# Mutating a minibinder against an SspB family protein from Sphingobium

The target is an SspB family protein from an unclassified Sphingobium, and the sequence shown may be only one domain of it.

Target sequence: MSDDLPDSLIPYDEIVQEALRAVVGRVLGEVQTTGGLPGAHHFYITFKTQALGVDIPRHLIERFPDEMTIVLQNKFWDLKVSDVHFEVSLTFSQVAAHLVIPFSAITAFVDPAVNFALQFQVQGDEAPEPHEAAENDAPQAVAEDGSNVVTVDFGKKK

Starting binder sequence, a 75-residue minibinder: QYFYPYEDESEYAQDLLMEAQEILRKRRGPAGEREVERIFEEAIRRARSARLRRRLRAILAFLREEFARRRRRAQ

In silico complex, binder last:
């Protein structure tokens, strides 16, 4: 029994998650606008590789069938941020890869330079569910502002 | 003039993170965590630039927080 309070008609957890995802979108949008990361900032972005809308090379899905973390540092290009995803090119083992990552697929965003971290709940975390009554609400309340959970939002092609 | 920051540094750091993630996927628990720590400590020791060393330390710190977080959830 996860709670004894009446169910809220206002979906605060979902609203907070969406707002925190928008933080990631805003941050990446600033990087796109300025053409780089300021100072010593670098981002660790973890996402579900098989989530809806993720488009990455097959060999990465084969290596990481569940989750993958990328680091945005010095060498990345074609960063495009939209309302619903970001795109970026990185090199893995000397091979360029273009990634399309929806903000809804992101499970973590971390900027260690300033001890900033967001964690998010992704639907179908362990099993791809077609959005039924098995809602995963408890983990979404794990970390909000201070302990830092979440991500989201978007850009465009150059 | 330098058009790239040391370009191998970003690729190297990303490749080490990818290797760490693969190790943790295949070998959950303390054994995998120790292997990842050893790999990063070795890479930090061998890093030729202060910038790369800082990046690798940041990645290792990120991974250590993930180890601790996973242990708390498992209890």
């Amino acid at each position: 029994m996860s709670d004894d309070l009446p169910d809220s008609l206002i979906p605060y957890d979902e609203i907070v998650q969406e707002a925190l995802r928008a933080v990631v979108g805003r941050v990446l949008g600033e990087v796109q606008t300025t053409g780089g990361l300021p100072g010593a900032h670098h981002f660790y972005i973890t996402f579900k590789t098989q989530a809806l809308g993720v488009d990455i090379p097959r060999h990465l899905i084969e290596r990481f069938p569940d989750e993958m973390t990328i680091v945005l540092q010095n060498k990345f290009w074609d960063l495009k941020v939209s309302d619903v995803h970001f795109e970026v090119s990185l090199t893995f083992s000397q091979v360029a890869a273009h990634l399309v990552i929806p903000f809804s697929a992101i499970t973590a965003f971390v900027d260690p330079a300033v001890n900033f971290a967001l964690q998010f709940q992704v639907q179908g975390d362990e099993a791809p569910e077609p959005h039924e009554a098995a809602e995963n609400d408890a983990p979404q309340a794990v970390a909000e502002d201070g302990s830092n959970v979440v991500t989201v939002d978007f850009g465009k092609k150059k | 003039q330098y058009f790239y920051p040391y370009e191998d540094e970003s690729e190297y750091a990303q490749d080490l993170l990818m290797e760490a993630q693969e190790i943790l996927r295949k070998r959950r628990g303390p054994a995998g965590e120790r292997e990842v720590e050893r790999i990063f400590e070795e890479a930090i020791r061998r890093a030729r630039s202060a910038r790369l060393r800082r990046r690798l330390r940041a990645i290792l710190a990120f991974l250590r927080e993930e180890f601790a977080r996973r242990r708390r959830r498992a209890q």

Every structure and every outcome below is a structure prediction model's opinion of the interface, and nothing here was measured in a lab.

1. Introducing Ala58 to Asp into the binder was predicted to increase its affinity for the target. Position 58 is on helix 3, where the small alanine had rested against the target's Pro112. The aspartate instead made only light contact with the target's His42 and Tyr44, and the modelled pose shifted. Elsewhere, the binder's Gln21 lost a side-chain hydrogen bond to Thr69. These contacts don't clearly explain the gain, though an acidic group may suit the edge of the site near a histidine. Asp58 was carried forward into the baseline.

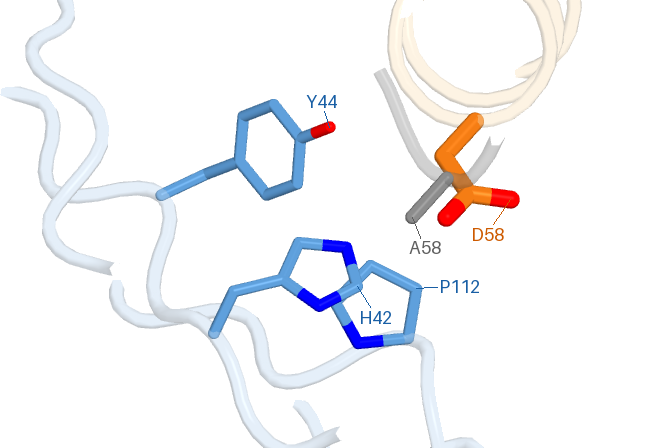
Close-up of Ala58 to Asp, with the old side chain in gray, the new one in orange and the target's His42, Tyr44 and Pro112 in blue. Throughout, dashed lines are the polar contacts of just the one model drawn; the discussion ignores those that don't recur across predictions.

2. The Phe62 to Leu variant of this binder was predicted to be a weaker binder than the running best. Phe62 sits on helix 3 and pressed its ring against three residues on the target's strands: Tyr44, Thr69 and Val110. Leucine is also greasy, but it is smaller and has no aromatic ring, so it probably covered that patch less well. The model could not place the new interface reliably, so the replacement contacts can't be read. The baseline kept Phe62.

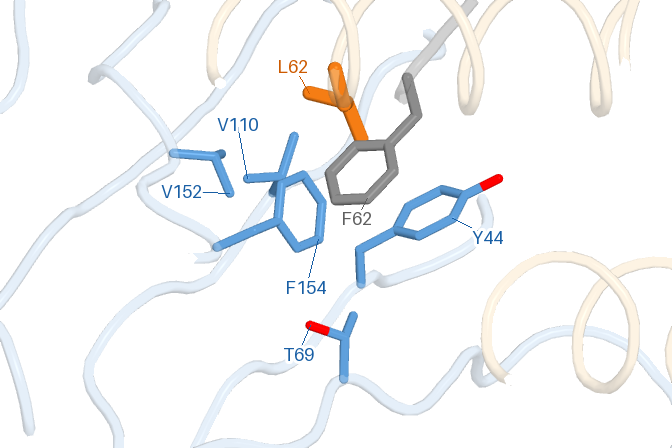
Close-up of Phe62 to Leu, with the target's Tyr44, Thr69, Val110, Val152 and Phe154.

3. The predicted outcome of Asp15 to Ile for engagement of the target was a large loss. Asp15, on helix 1, used its side chain to hydrogen-bond the backbone of the target's Ser93, in a loop, while also touching Phe92. Isoleucine has no polar group in its side chain, so it could not have kept that hydrogen bond, which is the likeliest reason for the drop. No trustworthy pose came out for the new candidate. Asp15 stayed in the baseline.

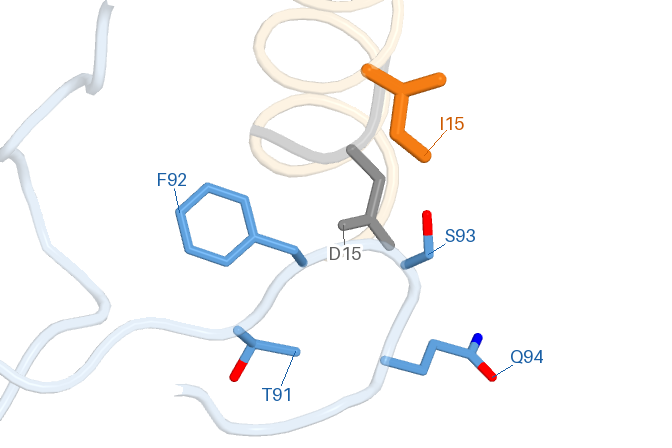
Close-up of Asp15 to Ile, with the target's Thr91, Phe92, Ser93 and Gln94.

4. Note on Ile59 to Trp: predicted binding went down. Ile59 is on helix 3, next door to Asp58, and its side chain lay against the target's Tyr44. Tryptophan can pack against a tyrosine too, but it is much bulkier than isoleucine, and it may not have fitted in the space available. That remains a guess, because the model gave no dependable arrangement for the mutant. The baseline was unchanged.

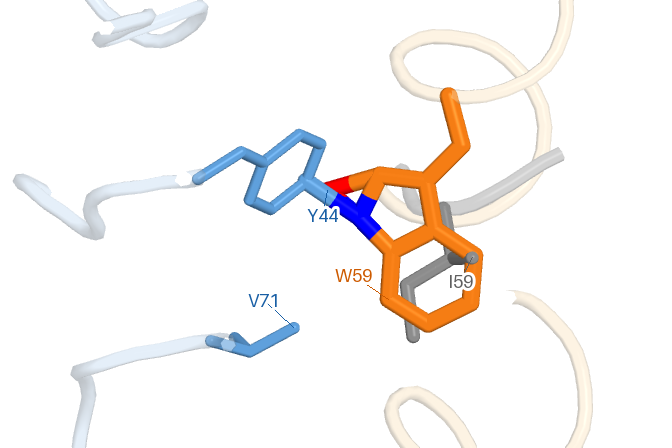
Close-up of Ile59 to Trp, with the target's Tyr44 and Val71.

5. Within the binder, the Gln21 to Tyr change was predicted to decrease its affinity for the target. Gln21 lies on helix 1, facing the target's Phe64 and Thr69. It did two jobs there: it packed on both residues, and its side chain hydrogen-bonded the backbone of Thr69. Tyrosine is larger and lacks glutamine's amide group, so it probably could not do both in the same way. The predicted interface was too uncertain to show what replaced those contacts. Gln21 was retained.

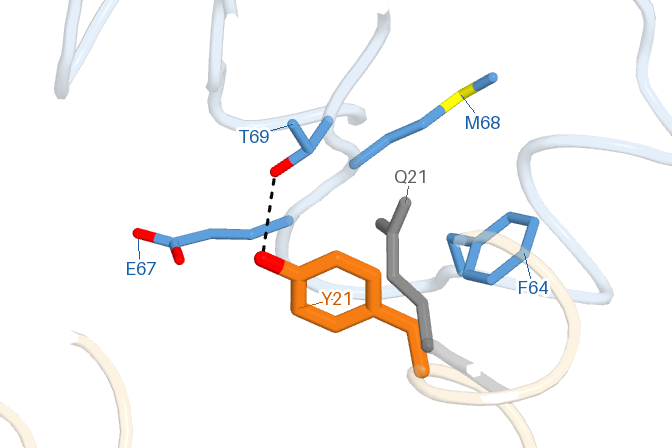
Close-up of Gln21 to Tyr, with the target's Phe64, Glu67, Met68 and Thr69.

6. Introducing Leu17 to Thr into the binder was predicted to decrease its affinity for the target. Leu17 is on helix 1, and in the baseline it packed on the target's Tyr44. Threonine is shorter and carries a polar hydroxyl, so it likely offered less greasy surface to the tyrosine ring. Again the model did not commit to a position for the mutant, so the loss of packing is inferred rather than seen. The baseline kept leucine here.

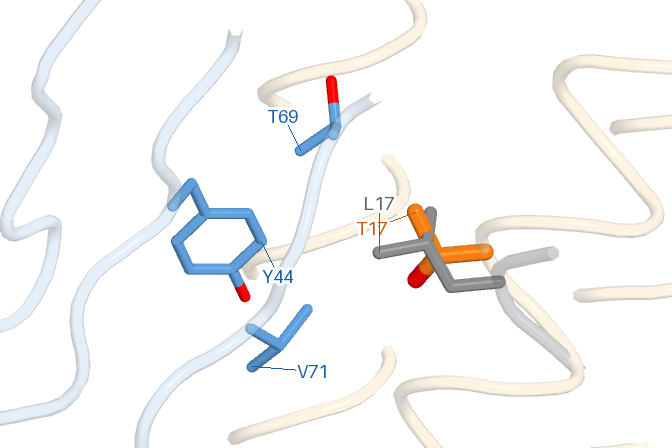
Close-up of Leu17 to Thr, with the target's Tyr44, Thr69 and Val71.

7. The variant of this binder with Gln21 to Ile and Arg73 to Met was predicted to be a far weaker binder than the running best. Gln21 was still packing on the target's Phe64 and Thr69 and hydrogen-bonding the backbone of Thr69. Arg73, near the end of helix 3, had no lasting contact with the target. Isoleucine can't form the hydrogen bond that glutamine's side chain made, which may account for much of the drop. But the two mutations came together, so their shares can't be separated, and the new pose was unreliable. Neither was kept.

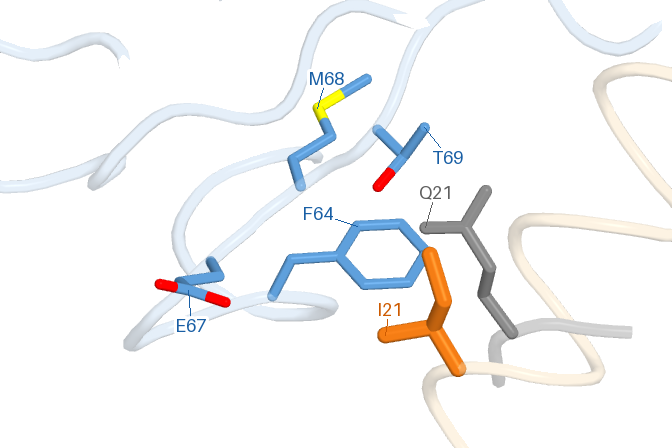
Close-up of Gln21 to Ile, with the target's Phe64, Glu67, Met68 and Thr69.

8. The predicted outcome of Glu66 to Val for engagement of the target was a loss. Glu66 is on helix 3, and in the baseline it had no stable contact with the target. The mutation swapped a charged side chain for a greasy one, yet there was no baseline contact whose loss could explain the result. The mutant's own pose was too poorly defined to help. The cause stays open, and Glu66 remained in place.

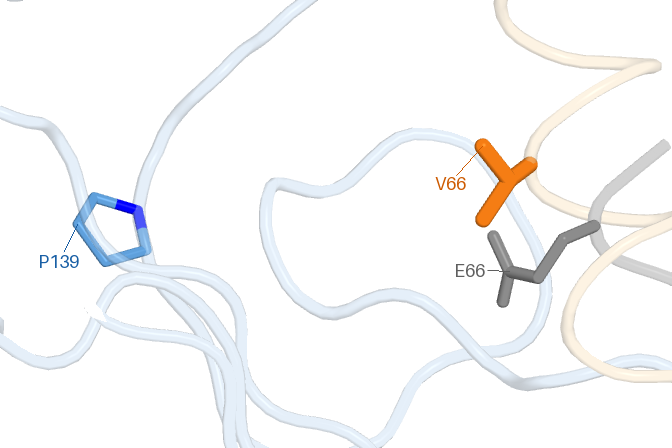
Close-up of Glu66 to Val, with the target's Pro139.

9. Note on Asp58 to Leu: predicted binding went down. This candidate returned to the helix 3 position changed in the first trial, where Asp58 lightly touched the target's His42 and Tyr44. Leucine brings more greasy surface but no charge. Its weaker prediction fits the idea that this spot prefers an acidic group to a larger greasy one, though Asp58's contacts were slight and the mutant's placement was unclear. The baseline held on to aspartate.

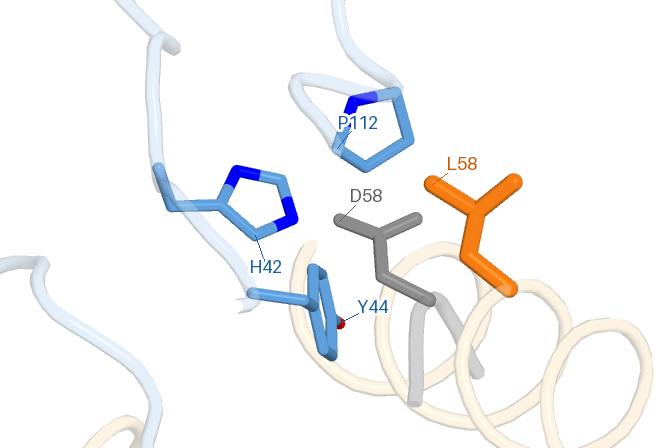
Close-up of Asp58 to Leu, with the target's His42, Tyr44 and Pro112.

10. Within the binder, the Glu65 to Gln change was predicted to leave its affinity for the target about the same. Glu65 is on helix 3 and had no steady contact with the target; neither did the glutamine that replaced it. The swap removes a negative charge while keeping a similar size. With nothing at the interface resting on this side chain, a flat result is what one would expect. The baseline stayed as it was.

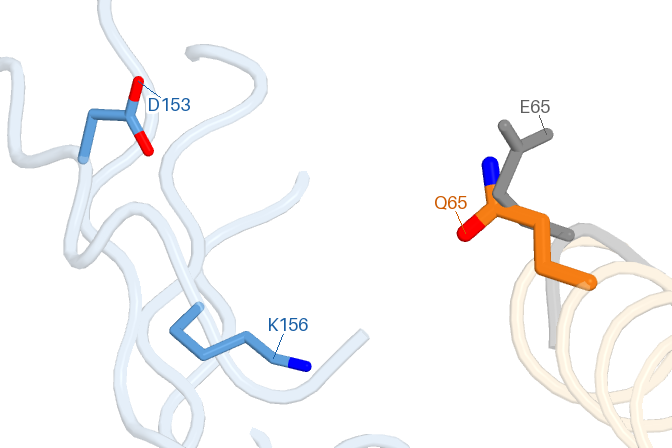
Close-up of Glu65 to Gln, with the target's Asp153 and Lys156.

11. Introducing Ser10 to Tyr and Ile59 to Glu into the binder was predicted to increase its affinity for the target by a large margin. At the start of helix 1, Ser10 had hydrogen-bonded the backbone of the target's Lys75. Tyr10 instead lay across Gln73 and Asn74 in the same loop, where its larger aromatic side chain could cover more surface. On helix 3, Glu59 still packed on the target's Tyr44, as Ile59 had, and its backbone also hydrogen-bonded that residue.

The pose shifted as well. Gln21 gained a side-chain hydrogen bond to Thr69 but lost its packing there, Arg55 moved its packing from Gln73 to Val71, and Asp58 now hydrogen-bonded His42. With two mutations made at once, neither can be given the credit alone. Both joined the baseline.

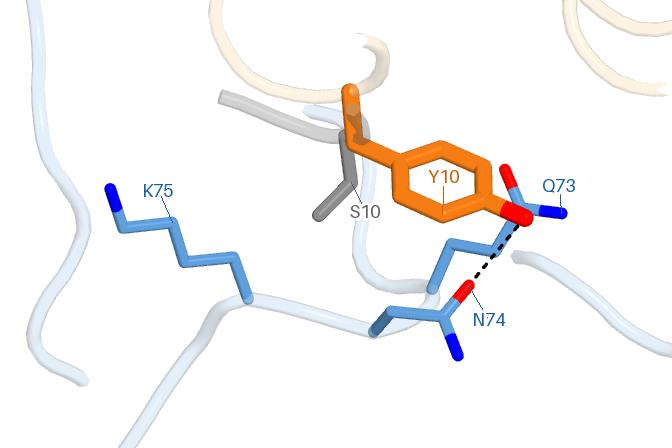
Close-up of Ser10 to Tyr, with the target's Gln73, Asn74 and Lys75.

12. The Arg69 to Glu variant of this binder was predicted to be about equal to the running best in binding. Arg69, on helix 3, only grazed the target's Gln119, and the glutamate did the same. This mutation reversed the side chain's charge, but glutamine is neutral, so there was no charged partner in contact to favor either version. The baseline kept arginine.

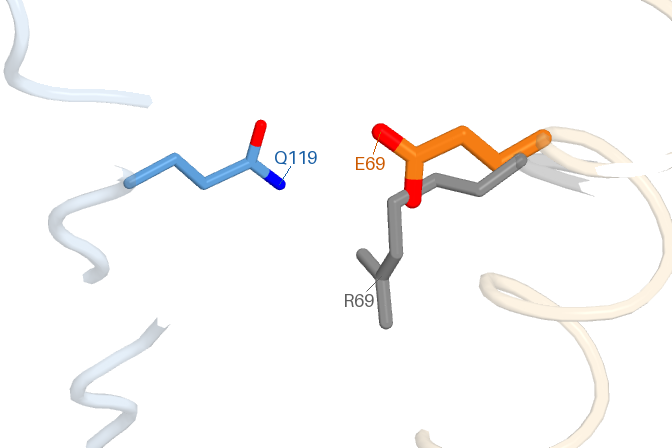
Close-up of Arg69 to Glu, with the target's Gln119.

13. The predicted outcome of Phe62 to Tyr for engagement of the target was a loss. The new side chain kept all of phenylalanine's packing, on the target's Tyr44, Thr69 and Val110, and added hydrogen bonds to Thr46 and Thr69. On contacts alone it looked richer. One possible reason for the drop is that the added hydroxyl put a polar group into a mostly greasy contact, at a cost the new hydrogen bonds didn't repay. Phe62 stayed, having now been favored over both leucine and tyrosine.

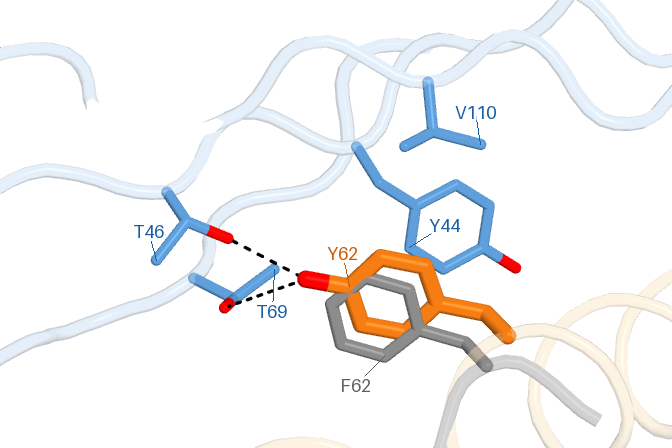
Close-up of Phe62 to Tyr, with the target's Tyr44, Thr46, Thr69 and Val110.

14. Note on Arg72 to Lys: predicted binding stayed roughly where it was. Arg72 sits toward the end of helix 3, and neither it nor the lysine made a lasting contact with the target. Both side chains are long and positively charged, so the mutation changed little in character as well as in contacts. The baseline went on unchanged.

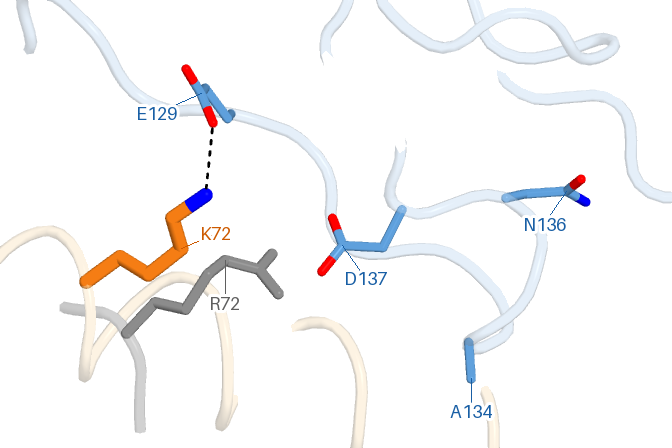
Close-up of Arg72 to Lys, with the target's Glu129, Ala134, Asn136 and Asp137.

15. Within the binder, the Gln14 to Ile change was predicted to decrease its affinity for the target sharply. Gln14, in helix 1, used its side chain to hydrogen-bond the backbone of two target strand residues, Thr69 and Val71, while packing on Phe92. Isoleucine kept the Phe92 contact and packed on Val71, but both hydrogen bonds were gone. The pose shifted, and Tyr10 picked up a hydrogen bond to the backbone of Val71 and packing on Lys75 while letting go of Asn74. The likeliest reason for the fall is that greasy contact did not make up for the lost hydrogen bonds. Gln14 was kept.

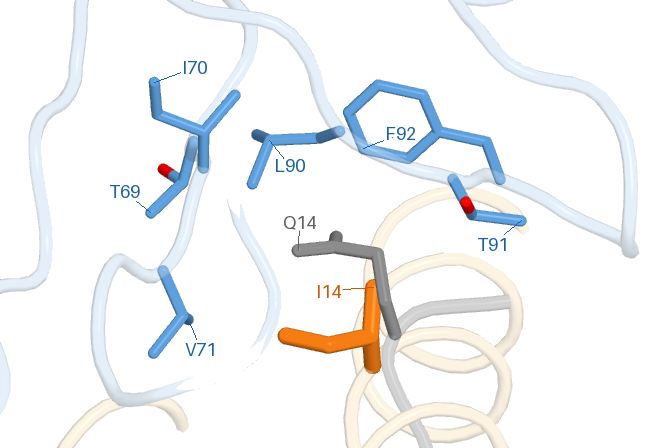
Close-up of Gln14 to Ile, with the target's Thr69, Ile70, Val71, Leu90, Thr91 and Phe92.

16. Introducing Tyr10 to Phe into the binder was predicted to leave its affinity for the target about the same. Position 10, on helix 1, had held tyrosine since the double mutation. Phenylalanine packed on the same two loop residues of the target, Gln73 and Asn74. The two side chains differ only by a hydroxyl, so the aromatic ring seems to do most of the work here. The baseline kept Tyr10.

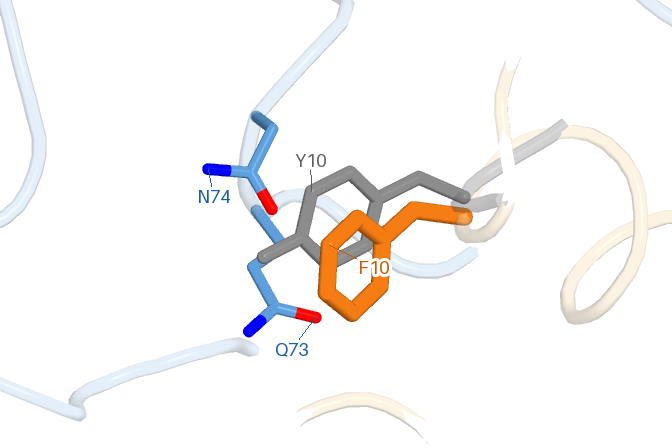
Close-up of Tyr10 to Phe, with the target's Gln73 and Asn74.

17. The Met18 to Leu variant of this binder was predicted to be a stronger binder than the running best. Met18 is on helix 1 and packed on the target's Arg63, Phe64, Met68 and Phe92. Leucine kept the last three and gave up the contact with Arg63. Fewer contacts did not mean a weaker prediction: leucine is a compact, purely greasy side chain, and that may suit this largely greasy patch. Leu18 entered the baseline.

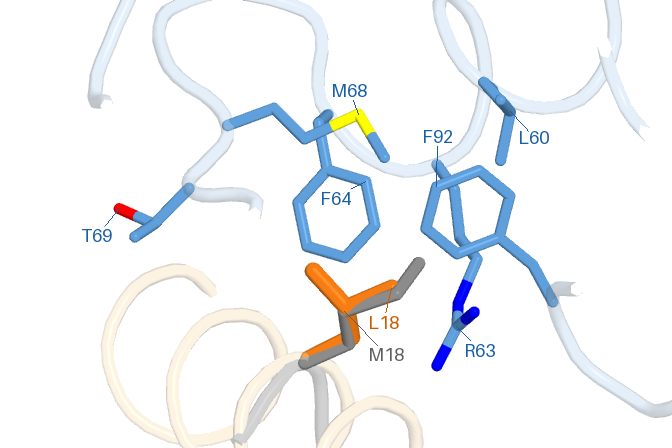
Close-up of Met18 to Leu, with the target's Leu60, Arg63, Phe64, Met68, Thr69 and Phe92.

That last candidate was the overall best, and it was predicted to bind far better than the starting design. It carries four changes: Ser10 to Tyr, Met18 to Leu, Ala58 to Asp and Ile59 to Glu.

Final binder sequence: QYFYPYEDEYEYAQDLLLEAQEILRKRRGPAGEREVERIFEEAIRRARSARLRRRLRDELAFLREEFARRRRRAQ

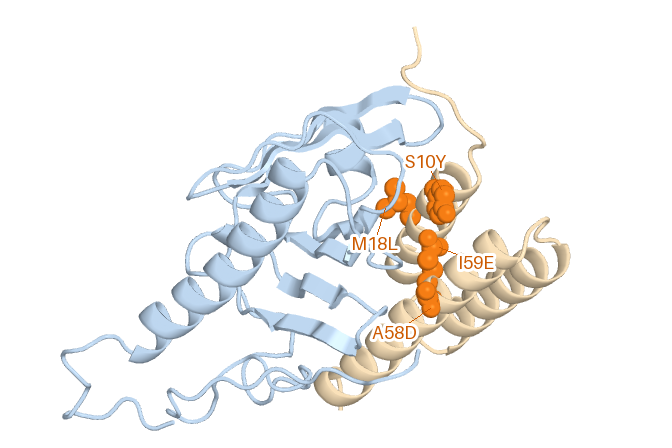
The whole final complex, with the target in pale blue, the binder in pale orange and the side chains that differ from the start as orange spheres.

What this target wants from a binder, as far as the predictions go, is two helices that combine greasy packing with well-placed polar groups. On helix 1, they favor side chains at 14, 15 and 21 that can hydrogen-bond the target's backbone at Thr69, Val71 and Ser93. Isoleucine was disfavored at all three, though at 21 it was tested only alongside another mutation, and tyrosine at 21 fared poorly too. Between these polar positions, 17 and 18 want greasy side chains: leucine beat threonine at 17 and methionine at 18. An aromatic ring at 10 suits the loop at Gln73 and Asn74, with or without a hydroxyl, but its arrival was tested only together with Glu59.

On helix 3, the predictions favor phenylalanine at 62, against Tyr44, Thr69 and Val110. Aspartate was preferred at 58 over both alanine and leucine, and it ended up hydrogen-bonding His42. Glutamate at 59 looks compatible with Tyr44, though its own contribution is unproven, while tryptophan there was disfavored.

Charge also matters around the rim. In the final model, the binder's Asp8 and Glu11 form salt bridges with the target's Lys75, and Glu22 forms one with Arg63. None of these three was mutated, so their value is inferred from contacts alone.

The predictions advise against trading a hydrogen-bonding side chain for a greasy one, or assuming that extra contacts mean stronger binding. Positions 65, 69 and 72 tolerated the single changes tried and seem freer to vary. Position 66 calls for more care: valine was disfavored there for no visible reason, even though Glu66 ends up near the target's Glu67, which has the same charge.